A minibinder against ComK, swap by swap

The surface this binder covers includes several strands of the target, the edges of nearby helices and a long loop at the C-terminal end of the chain. The target is competence protein ComK from Paraliobacillus ryukyuensis, and the 71-residue binder meets it with a helix and three strands. All structures here are computer models, and every effect on binding is predicted from them rather than measured.

Target sequence: MGHIKQNYSNTICKHYIVSNNTLAIVPVRAINFDAIAYEKERTIQVRQTPLQIIKASCIHHGATYEGRRRASCHLLGLVQKVPIVMNERPLIYSFPSQSAHNFSASWVFAKHILHITAHPNKAIQQTIITFHNKQQLFLNESTYAPTNKAMYL

Starting binder: MSLEEKLYEVAMELRAEVIEEFEETGLNTMYKFAEFEHGGRRYIALLKFRKDPETGELTAWLVNAMSMPIR

Backbone model:
Amino acid sequence: MGHIKQNYSNTICKHYIVSNNTLAIVPVRAINFDAIAYEKERTIQVRQTPLQIIKASCIHHGATYEGRRRASCHLLGLVQKVPIVMNERPLIYSFPSQSAHNFSASWVFAKHILHITAHPNKAIQQTIITFHNKQQLFLNESTYAPTNKAMYL
Amino acid sequence: MSLEEKLYEVAMELRAEVIEEFEETGLNTMYKFAEFEHGGRRYIALLKFRKDPETGELTAWLVNAMSMPIR
């Protein structure tokens, strides 16, 4: 009887700072933690909400979330789902799956994304995010509403 | 050149890659990140691409973007 070596197990922490290894931060409804941080080689249960993690990470990297959000809103006219650059070297850039104040908002980190596609079955309203390590995150909401301006290619 | 015109140029640069990916996957919708410089700032934009299943015509939209100073 062969044994398969078990993959890296979850860890629990009270505070999480986004790093270059962070793929996504996903909200959960759990008694003892409020988010899961998915990394390339581990999964971390965090006793902070996704937005709390993002805000703390922004400060850790030298500017507040609110300042970064305001700049993006001003330059691009965005009012919801505003993407955030947390660090320039290495580049840590994230955007939320829906309004950042929604409990269901996940944060995905663009550097690690291979592609984002709509679910091929139109009856299933999911967006599929595939990371370079082939992990997939399924988001159940209408995550990526475009601007009104079409570019005909 | 305006930001809008730059976005169109960037989307056109991705056209061949997007068409190839649509052919490989059989899908008609996908999203791509694009990085570019404009007006002294670096941009990271999320673009949506759609291929019309009957005509094959390709359309893109800006979903969101952010910018930072060039350093």
């Amino acid at each position: 009887m062969g044994h398969i070596k078990q993959n890296y197990s979850n860890t629990i922490c009270k505070h999480y700072i986004v790093s270059n290894n962070t793929l996504a931060i996903v909200p959960v409804r759990a008694i003892n933690f409020d988010a899961i941080a998915y990394e390339k080689e581990r999964t971390i249960q965090v006793r902070q909400t996704p937005l709390q993690i993002i805000k703390a990470s922004c400060i850790h990297h030298g500017a507040t979330y609110e300042g970064r959000r305001r700049a993006s809103c001003h330059l691009l006219g965005l009012v919801q789902k505003v993407p955030i650059v947390m660090n320039e070297r290495p580049l840590i850039y994230s955007f939320p799956s829906q309004s950042a104040h929604n409990f269901s908002a996940s944060w995905v980190f663009a550097k690690h994304i291979l592609h984002i596609t709509a679910h091929p079955n139109k009856a299933i309203q999911q967006t599929i995010i595939t990371f370079h390590n082939k992990q997939q995150l399924f988001l159940n909401e209408s995550t990526y509403a475009p601007t009104n301006k079409a570019m005909y290619l | 050149m305006s930001l809008e015109e730059k976005l169109y140029e960037v989307a056109m640069e991705l056209r061949a890659e997007v068409i190839e990916e649509f052919e490989e996957t059989g899908l008609n919708t996908m999203y791509k990140f694009a990085e570019f410089e404009h007006g002294g700032r670096r941009y990271i934009a999320l673009l949506k691409f759609r291929k019309d299943p009957e005509t094959g015509e390709l359309t893109a939209w800006l979903v969101n973007a952010m910018s930072m100073p060039i350093r």

Each mutant carries swaps in the binder and is compared with the running best, initially the starting design.

Does Y8F/N64Q improve binding, or is it a liability? Y8, on the binder's helix, rests against target M151 and L153 and hydrogen-bonds to the Y152 backbone. N64, on strand 3, meets target L78 and P83.

Result: It is predicted to improve binding, and both swaps enter the running best. F8 keeps the nonpolar contacts without the hydrogen bond, Q64 only grazes target L78 and Y93, and binder R71 gains a backbone hydrogen bond to target R89. The tyrosine hydroxyl seems dispensable, though neither swap can be credited alone.

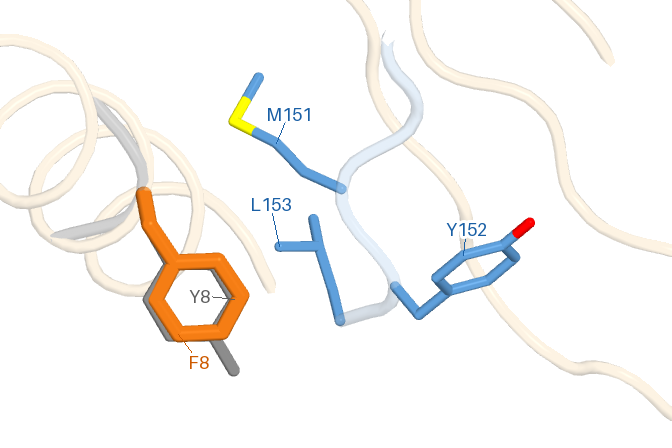
Y8F beside target M151, Y152 and L153, with the old side chain gray, the new one orange and target residues blue. The close-ups each come from a single predicted structure, whose polar contacts are dashed; the text counts only contacts that most of the models share.

Is R42E/W61S harmful or helpful to the complex? R42, on strand 2, hydrogen-bonds to the backbone of target E88. W61, on strand 3, lies against target P146 and A150.

Result: Harmful, by prediction, and the mutant has no reliable pose. Glutamate may be repelled by E88, while serine offers little of tryptophan's broad nonpolar face.

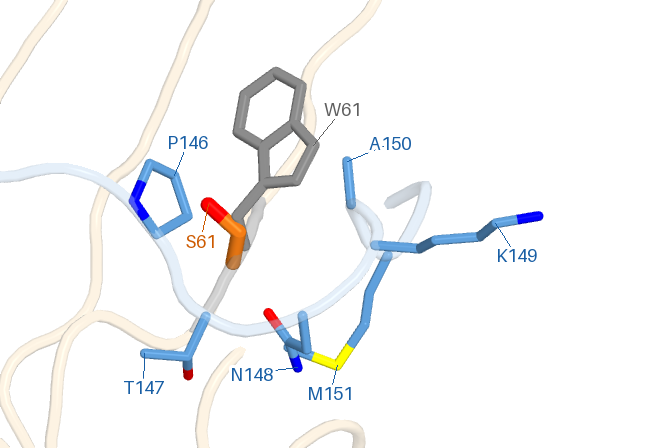
W61S beside target residues P146 through M151.

Does M30V/W61S affect how the binder binds? M30, on strand 1, leans on target H115, and W61 covers P146 and A150.

Result: It seems to: predicted binding weakens, and the binder's placement is uncertain. Two weaker mutants now share W61S, which casts suspicion on losing the ring, although each has another swap.

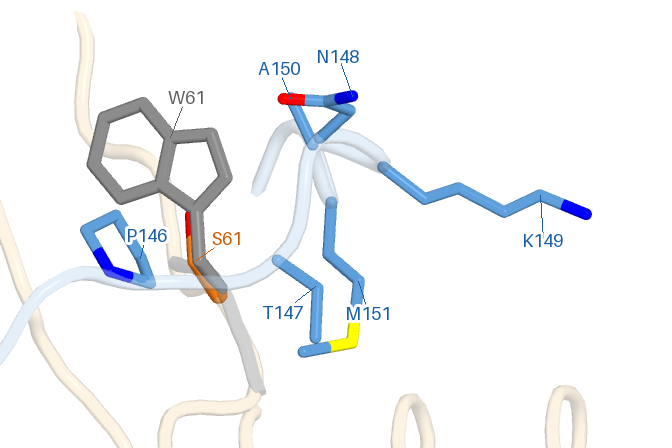
W61S with the target loop from P146 to M151.

What happens to binding with A60S/L62F? Both positions are on strand 3. A60 pairs its backbone with target M151 and touches M151 and L153; L62 pairs with target T147 and lies against it.

Result: Predicted binding decreases sharply, with no dependable pose. Backbone pairing needs a close approach, which a polar serine among greasy residues or a bulky phenylalanine could disturb.

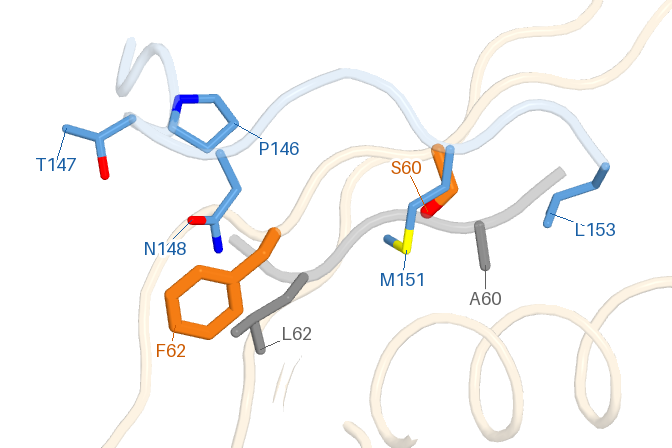
A60S/L62F with target P146, T147, N148, M151 and L153.

Will I44T/S67L let the binder engage the target more strongly? I44, on strand 2, sits against target L91 and Y93. S67, on strand 3, just brushes target L75.

Result: No, far less strongly in the prediction, which settles on no clear arrangement. Threonine puts a hydroxyl into a hydrophobic contact, and leucine may need more room than serine has. Either could be responsible.

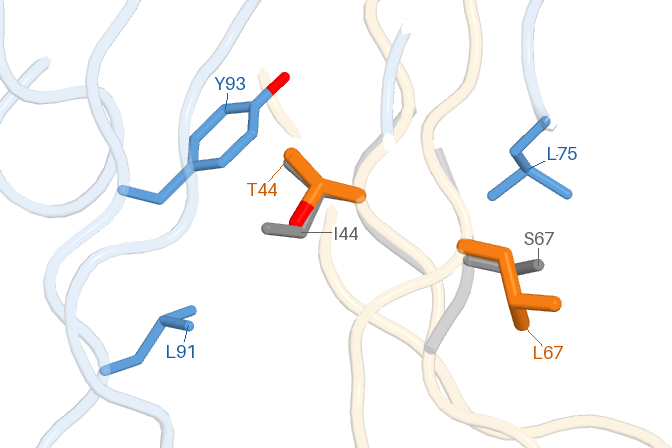
I44T/S67L near target L75, L91 and Y93.

Is it true that M30R/L62H would leave binding unaffected? M30 contacts target H115, and L62 lies along target T147.

Result: No, binding is predicted to drop steeply, and the pose is unreliable. Both swaps replace flexible hydrophobic side chains with polar ones, which may be costly to shield from water.

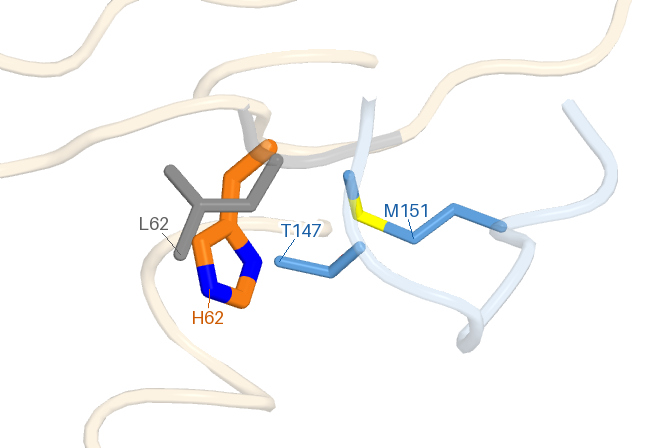
L62H beside target T147 and M151.

Does K32R/L47Y improve binding, or is it a liability? K32, on strand 1, hydrogen-bonds to the backbone of target L114 and rests on H115. L47, on strand 2, makes only glancing contact with target M151.

Result: It is a serious predicted liability, with no trustworthy pose. Arginine keeps the charge, but both replacements are larger, so crowding at the interface or within the binder is plausible.

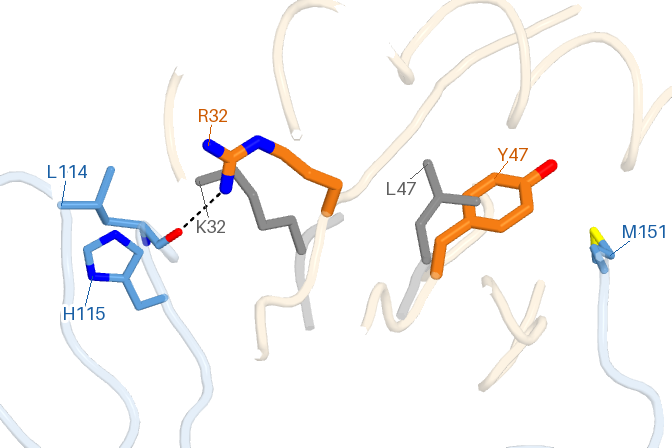
K32R/L47Y with target L114, H115 and M151.

Is M30F harmful or helpful to the complex? The methionine it replaces lies against target H115.

Result: Harmful, according to the model. F30 still meets H115, while the distant hydrogen bond from binder R71 to target R89 disappears. The rigid ring may shift how the binder sits, but the local contacts do not explain the loss.

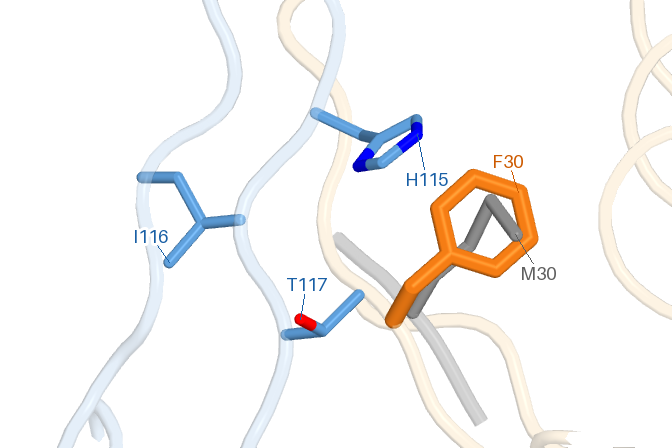
M30F beside target H115, I116 and T117.

Does L46V/L62I affect how the binder binds? L46, on strand 2, presses on target Y144, and L62 runs beside target T147.

Result: It seems to: predicted binding weakens greatly, and the binder finds no convincing position. Both replacements are hydrophobic but branch next to the backbone, suggesting that reach and shape matter at one or both sites.

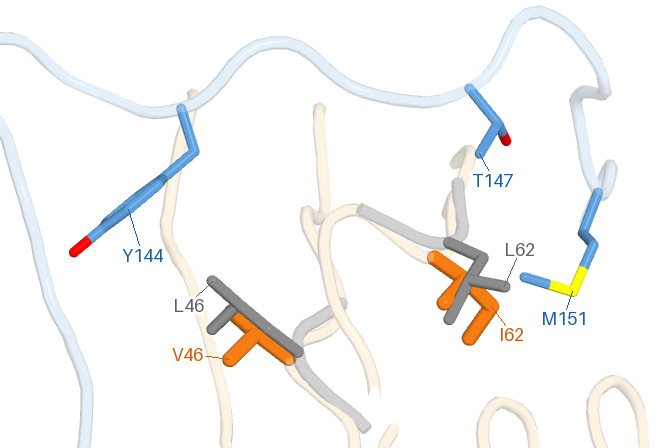
L46V/L62I with target Y144, T147 and M151.

What happens to binding with W61R/S67N? W61 covers target P146 and A150, while S67 skims target L75.

Result: Binding is expected to decrease sharply, and the pose is in doubt. Arginine is large, but its charged tip is probably a poor substitute for a ring lying on proline. S67N may also contribute.

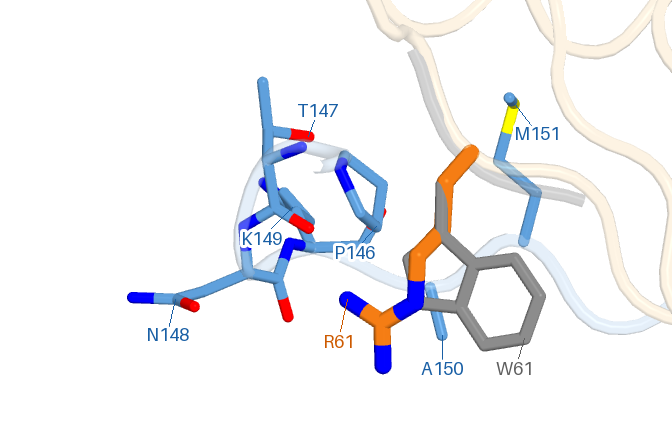
W61R alongside target P146 through M151.

Will L58Y/W61A let the binder engage the target more strongly? L58, on strand 3, meets target L153 through both backbone pairing and side-chain contact. W61 rests on P146 and A150.

Result: No, less strongly, as modelled, and without a reliable pose. Alanine would leave the proline mostly uncovered, and tyrosine may fit poorly beside L153.

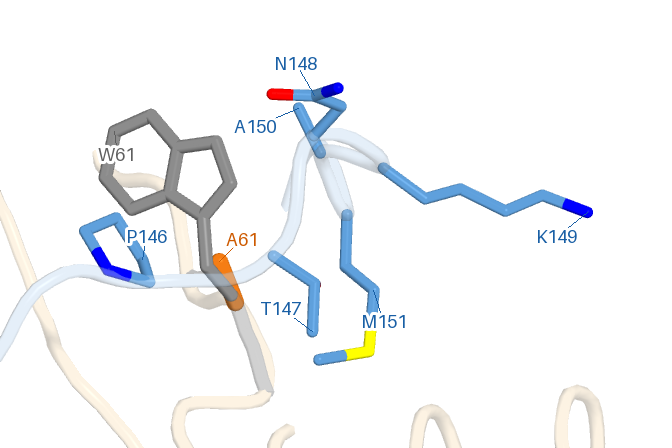
W61A next to target P146 through M151.

Is it true that F49Y/A60D would leave binding unaffected? F49, on strand 2, touches target L153. A60 tucks against target M151 and L153, pairing backbones with M151.

Result: No, predicted binding drops, and the geometry is uncertain. A hydroxyl and a negative charge both arrive at a hydrophobic patch, where they likely lack partners.

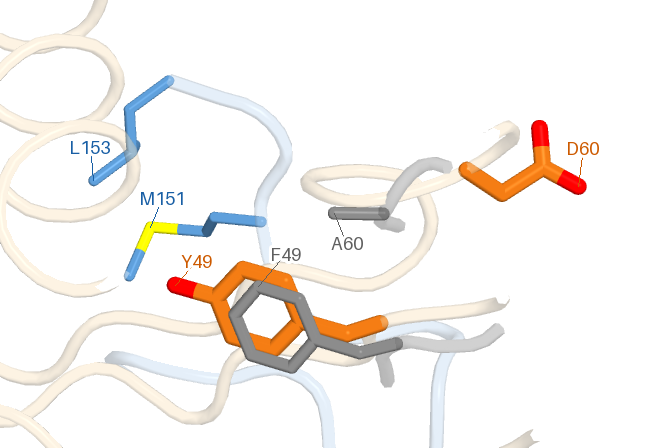
F49Y/A60D beside target M151 and L153.

Does E17Q/L46Y improve binding, or is it a liability? E17, on the helix, grazes target L114, and L46 lies against target Y144.

Result: It is a predicted liability. The binder adopts a different pose, with Y46 on target V28 and Q17 making no consistent contact. Tyrosine may not fit where leucine does, though the pair cannot be separated.

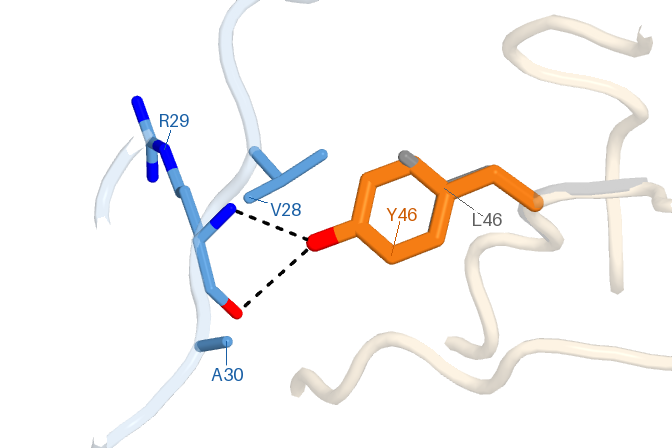
L46Y near target V28, R29 and A30, with the earlier binder overlaid on the new pose.

Is M68I harmful or helpful to the complex? In the running best, M68 on strand 3 rests against target E88.

Result: Very helpful, by prediction, and the swap is carried forward. I68 nestles against target V85 and L91. Binder I44 and M66 gain contact with target F95 while leaving L91 and S72, respectively. This swap stands alone, so it earns the credit: a compact, branched side chain probably seats the sheet better on this hydrophobic patch.

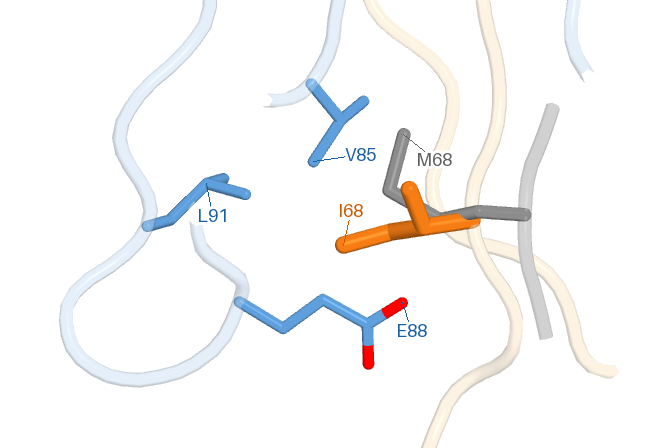
M68I among target V85, E88 and L91.

Does K48F affect how the binder binds? K48, on strand 2, lies against target P146.

Result: It seems to: predicted binding weakens greatly. F48 still touches P146, and binder Y43 and L46 reach target L76 and I116. However, binder E21, L27 and M30 lose their contacts with target L114, T117 and H115, respectively. The stiff ring may tilt the binder where flexible lysine adapts.

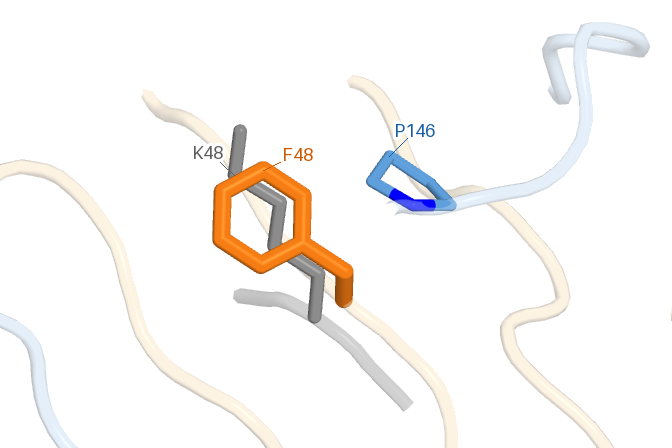
K48F beside target P146.

What happens to binding with A11L/L62A? A11, on the helix, touches target M151 and L153, and L62 pairs with and rests on target T147.

Result: Computed binding decreases sharply. L11 keeps its neighbors, but A62 gives up T147 for a backbone hydrogen bond to N148. Binder E57 and W61 reach target Y152 and K149, while F8 and A60 lose M151 and E4 loses its salt bridge to K149. Added bulk at 11, lost bulk at 62, or both seem to displace the target's loop.

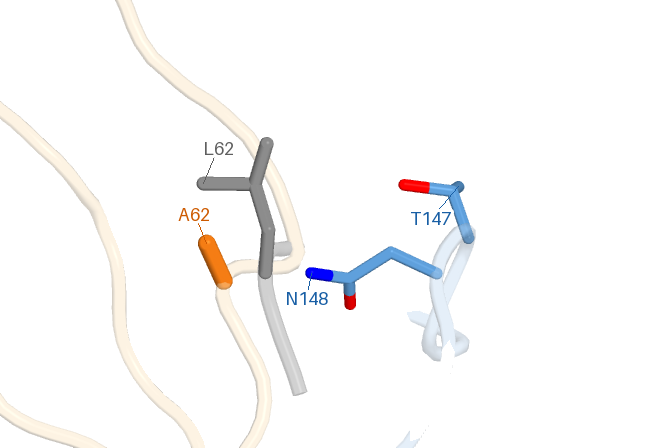
L62A with target T147 and N148.

Will E21D/M30L let the binder engage the target more strongly? E21, on the helix, contacts target L114 and H115, and M30 also meets H115.

Result: Yes, more strongly in the prediction, and both swaps join the running best. D21 keeps H115, L30 lightly touches H115, I116 and T117, and binder A11 loses target M151. These sparser contacts do not explain the gain or show which swap supplies it.

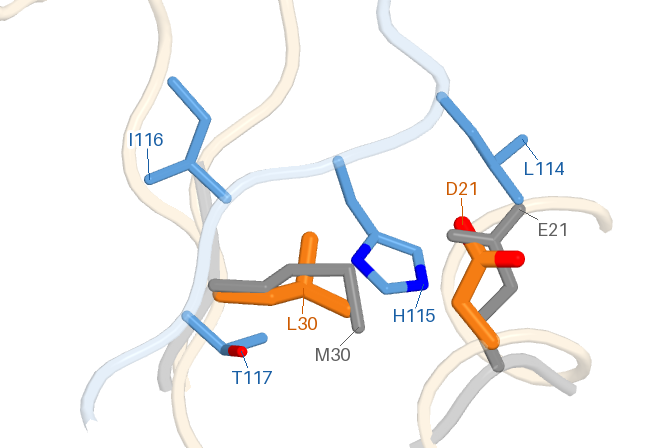
E21D/M30L beside target L114, H115, I116 and T117.

Is it true that T29P/F33L would leave binding unaffected? Both are on strand 1, where T29 brushes target T117 and F33 sits against target F95, A110 and I113.

Result: No, binding is predicted to drop steeply. P29 grazes A118, and L33 retains only I113. Binder Y31, L46 and L62 find target T127, I116 and N148, but E4 loses K149 and D21 loses H115. Proline may distort the strand, and leucine probably underfills the ring's site.

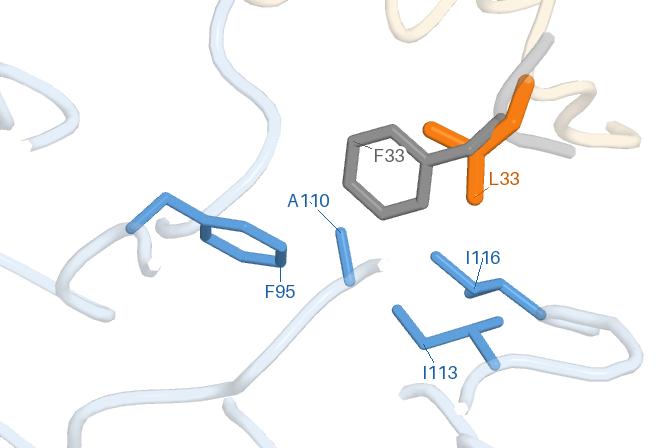
F33L with target F95, A110, I113 and I116.

The best design overall carries Y8F/E21D/M30L/N64Q/M68I. It is predicted to bind far better than the start, with a confidently modelled interface.

Final binder: MSLEEKLFEVAMELRAEVIEDFEETGLNTLYKFAEFEHGGRRYIALLKFRKDPETGELTAWLVQAMSIPIR

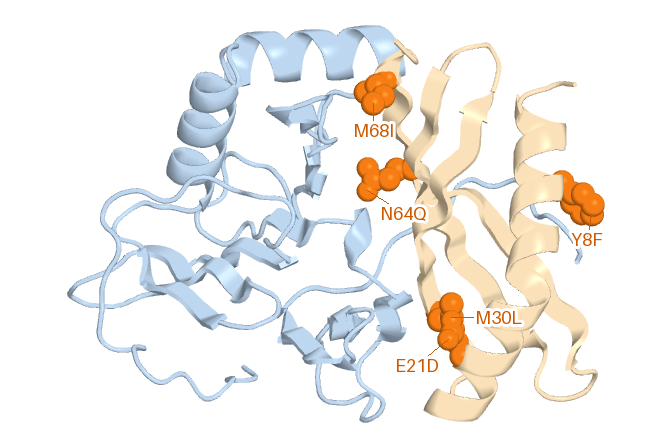
The final complex, with the target pale blue, the binder pale orange and side chains that differ from the start as orange spheres.

What does this target want? The predictions favor a binder that pairs backbones with its C-terminal loop: binder L58 with target L153, A60 with M151 and L62 with T147. Around that pairing they favor small alanine at 60, a broad ring at 61 over P146 and A150, and leucine at 62. Every mutant altering these positions fares worse, though always with a second swap. Binder F8, A11, M12 and F49 give target L153 nonpolar surroundings, and E4 forms a salt bridge with target K149.

Across the sheet, binder Y31 pairs with target I116, L46 and V63 meet target Y144, and F33, I44 and M66 gather around target F95. The clearest modelled gain comes from branched, hydrophobic I68 against target V85 and L91. Near target H115, the favored combination is aspartate at 21 with leucine at 30.

The predictions argue against phenylalanine at 30 or 48, each tested alone. More tentatively, they discourage polar groups at 44, 49 and 60, small or charged residues at 61, proline in strand 1, and reshaping the leucines at 46 and 62, even with other hydrophobic residues.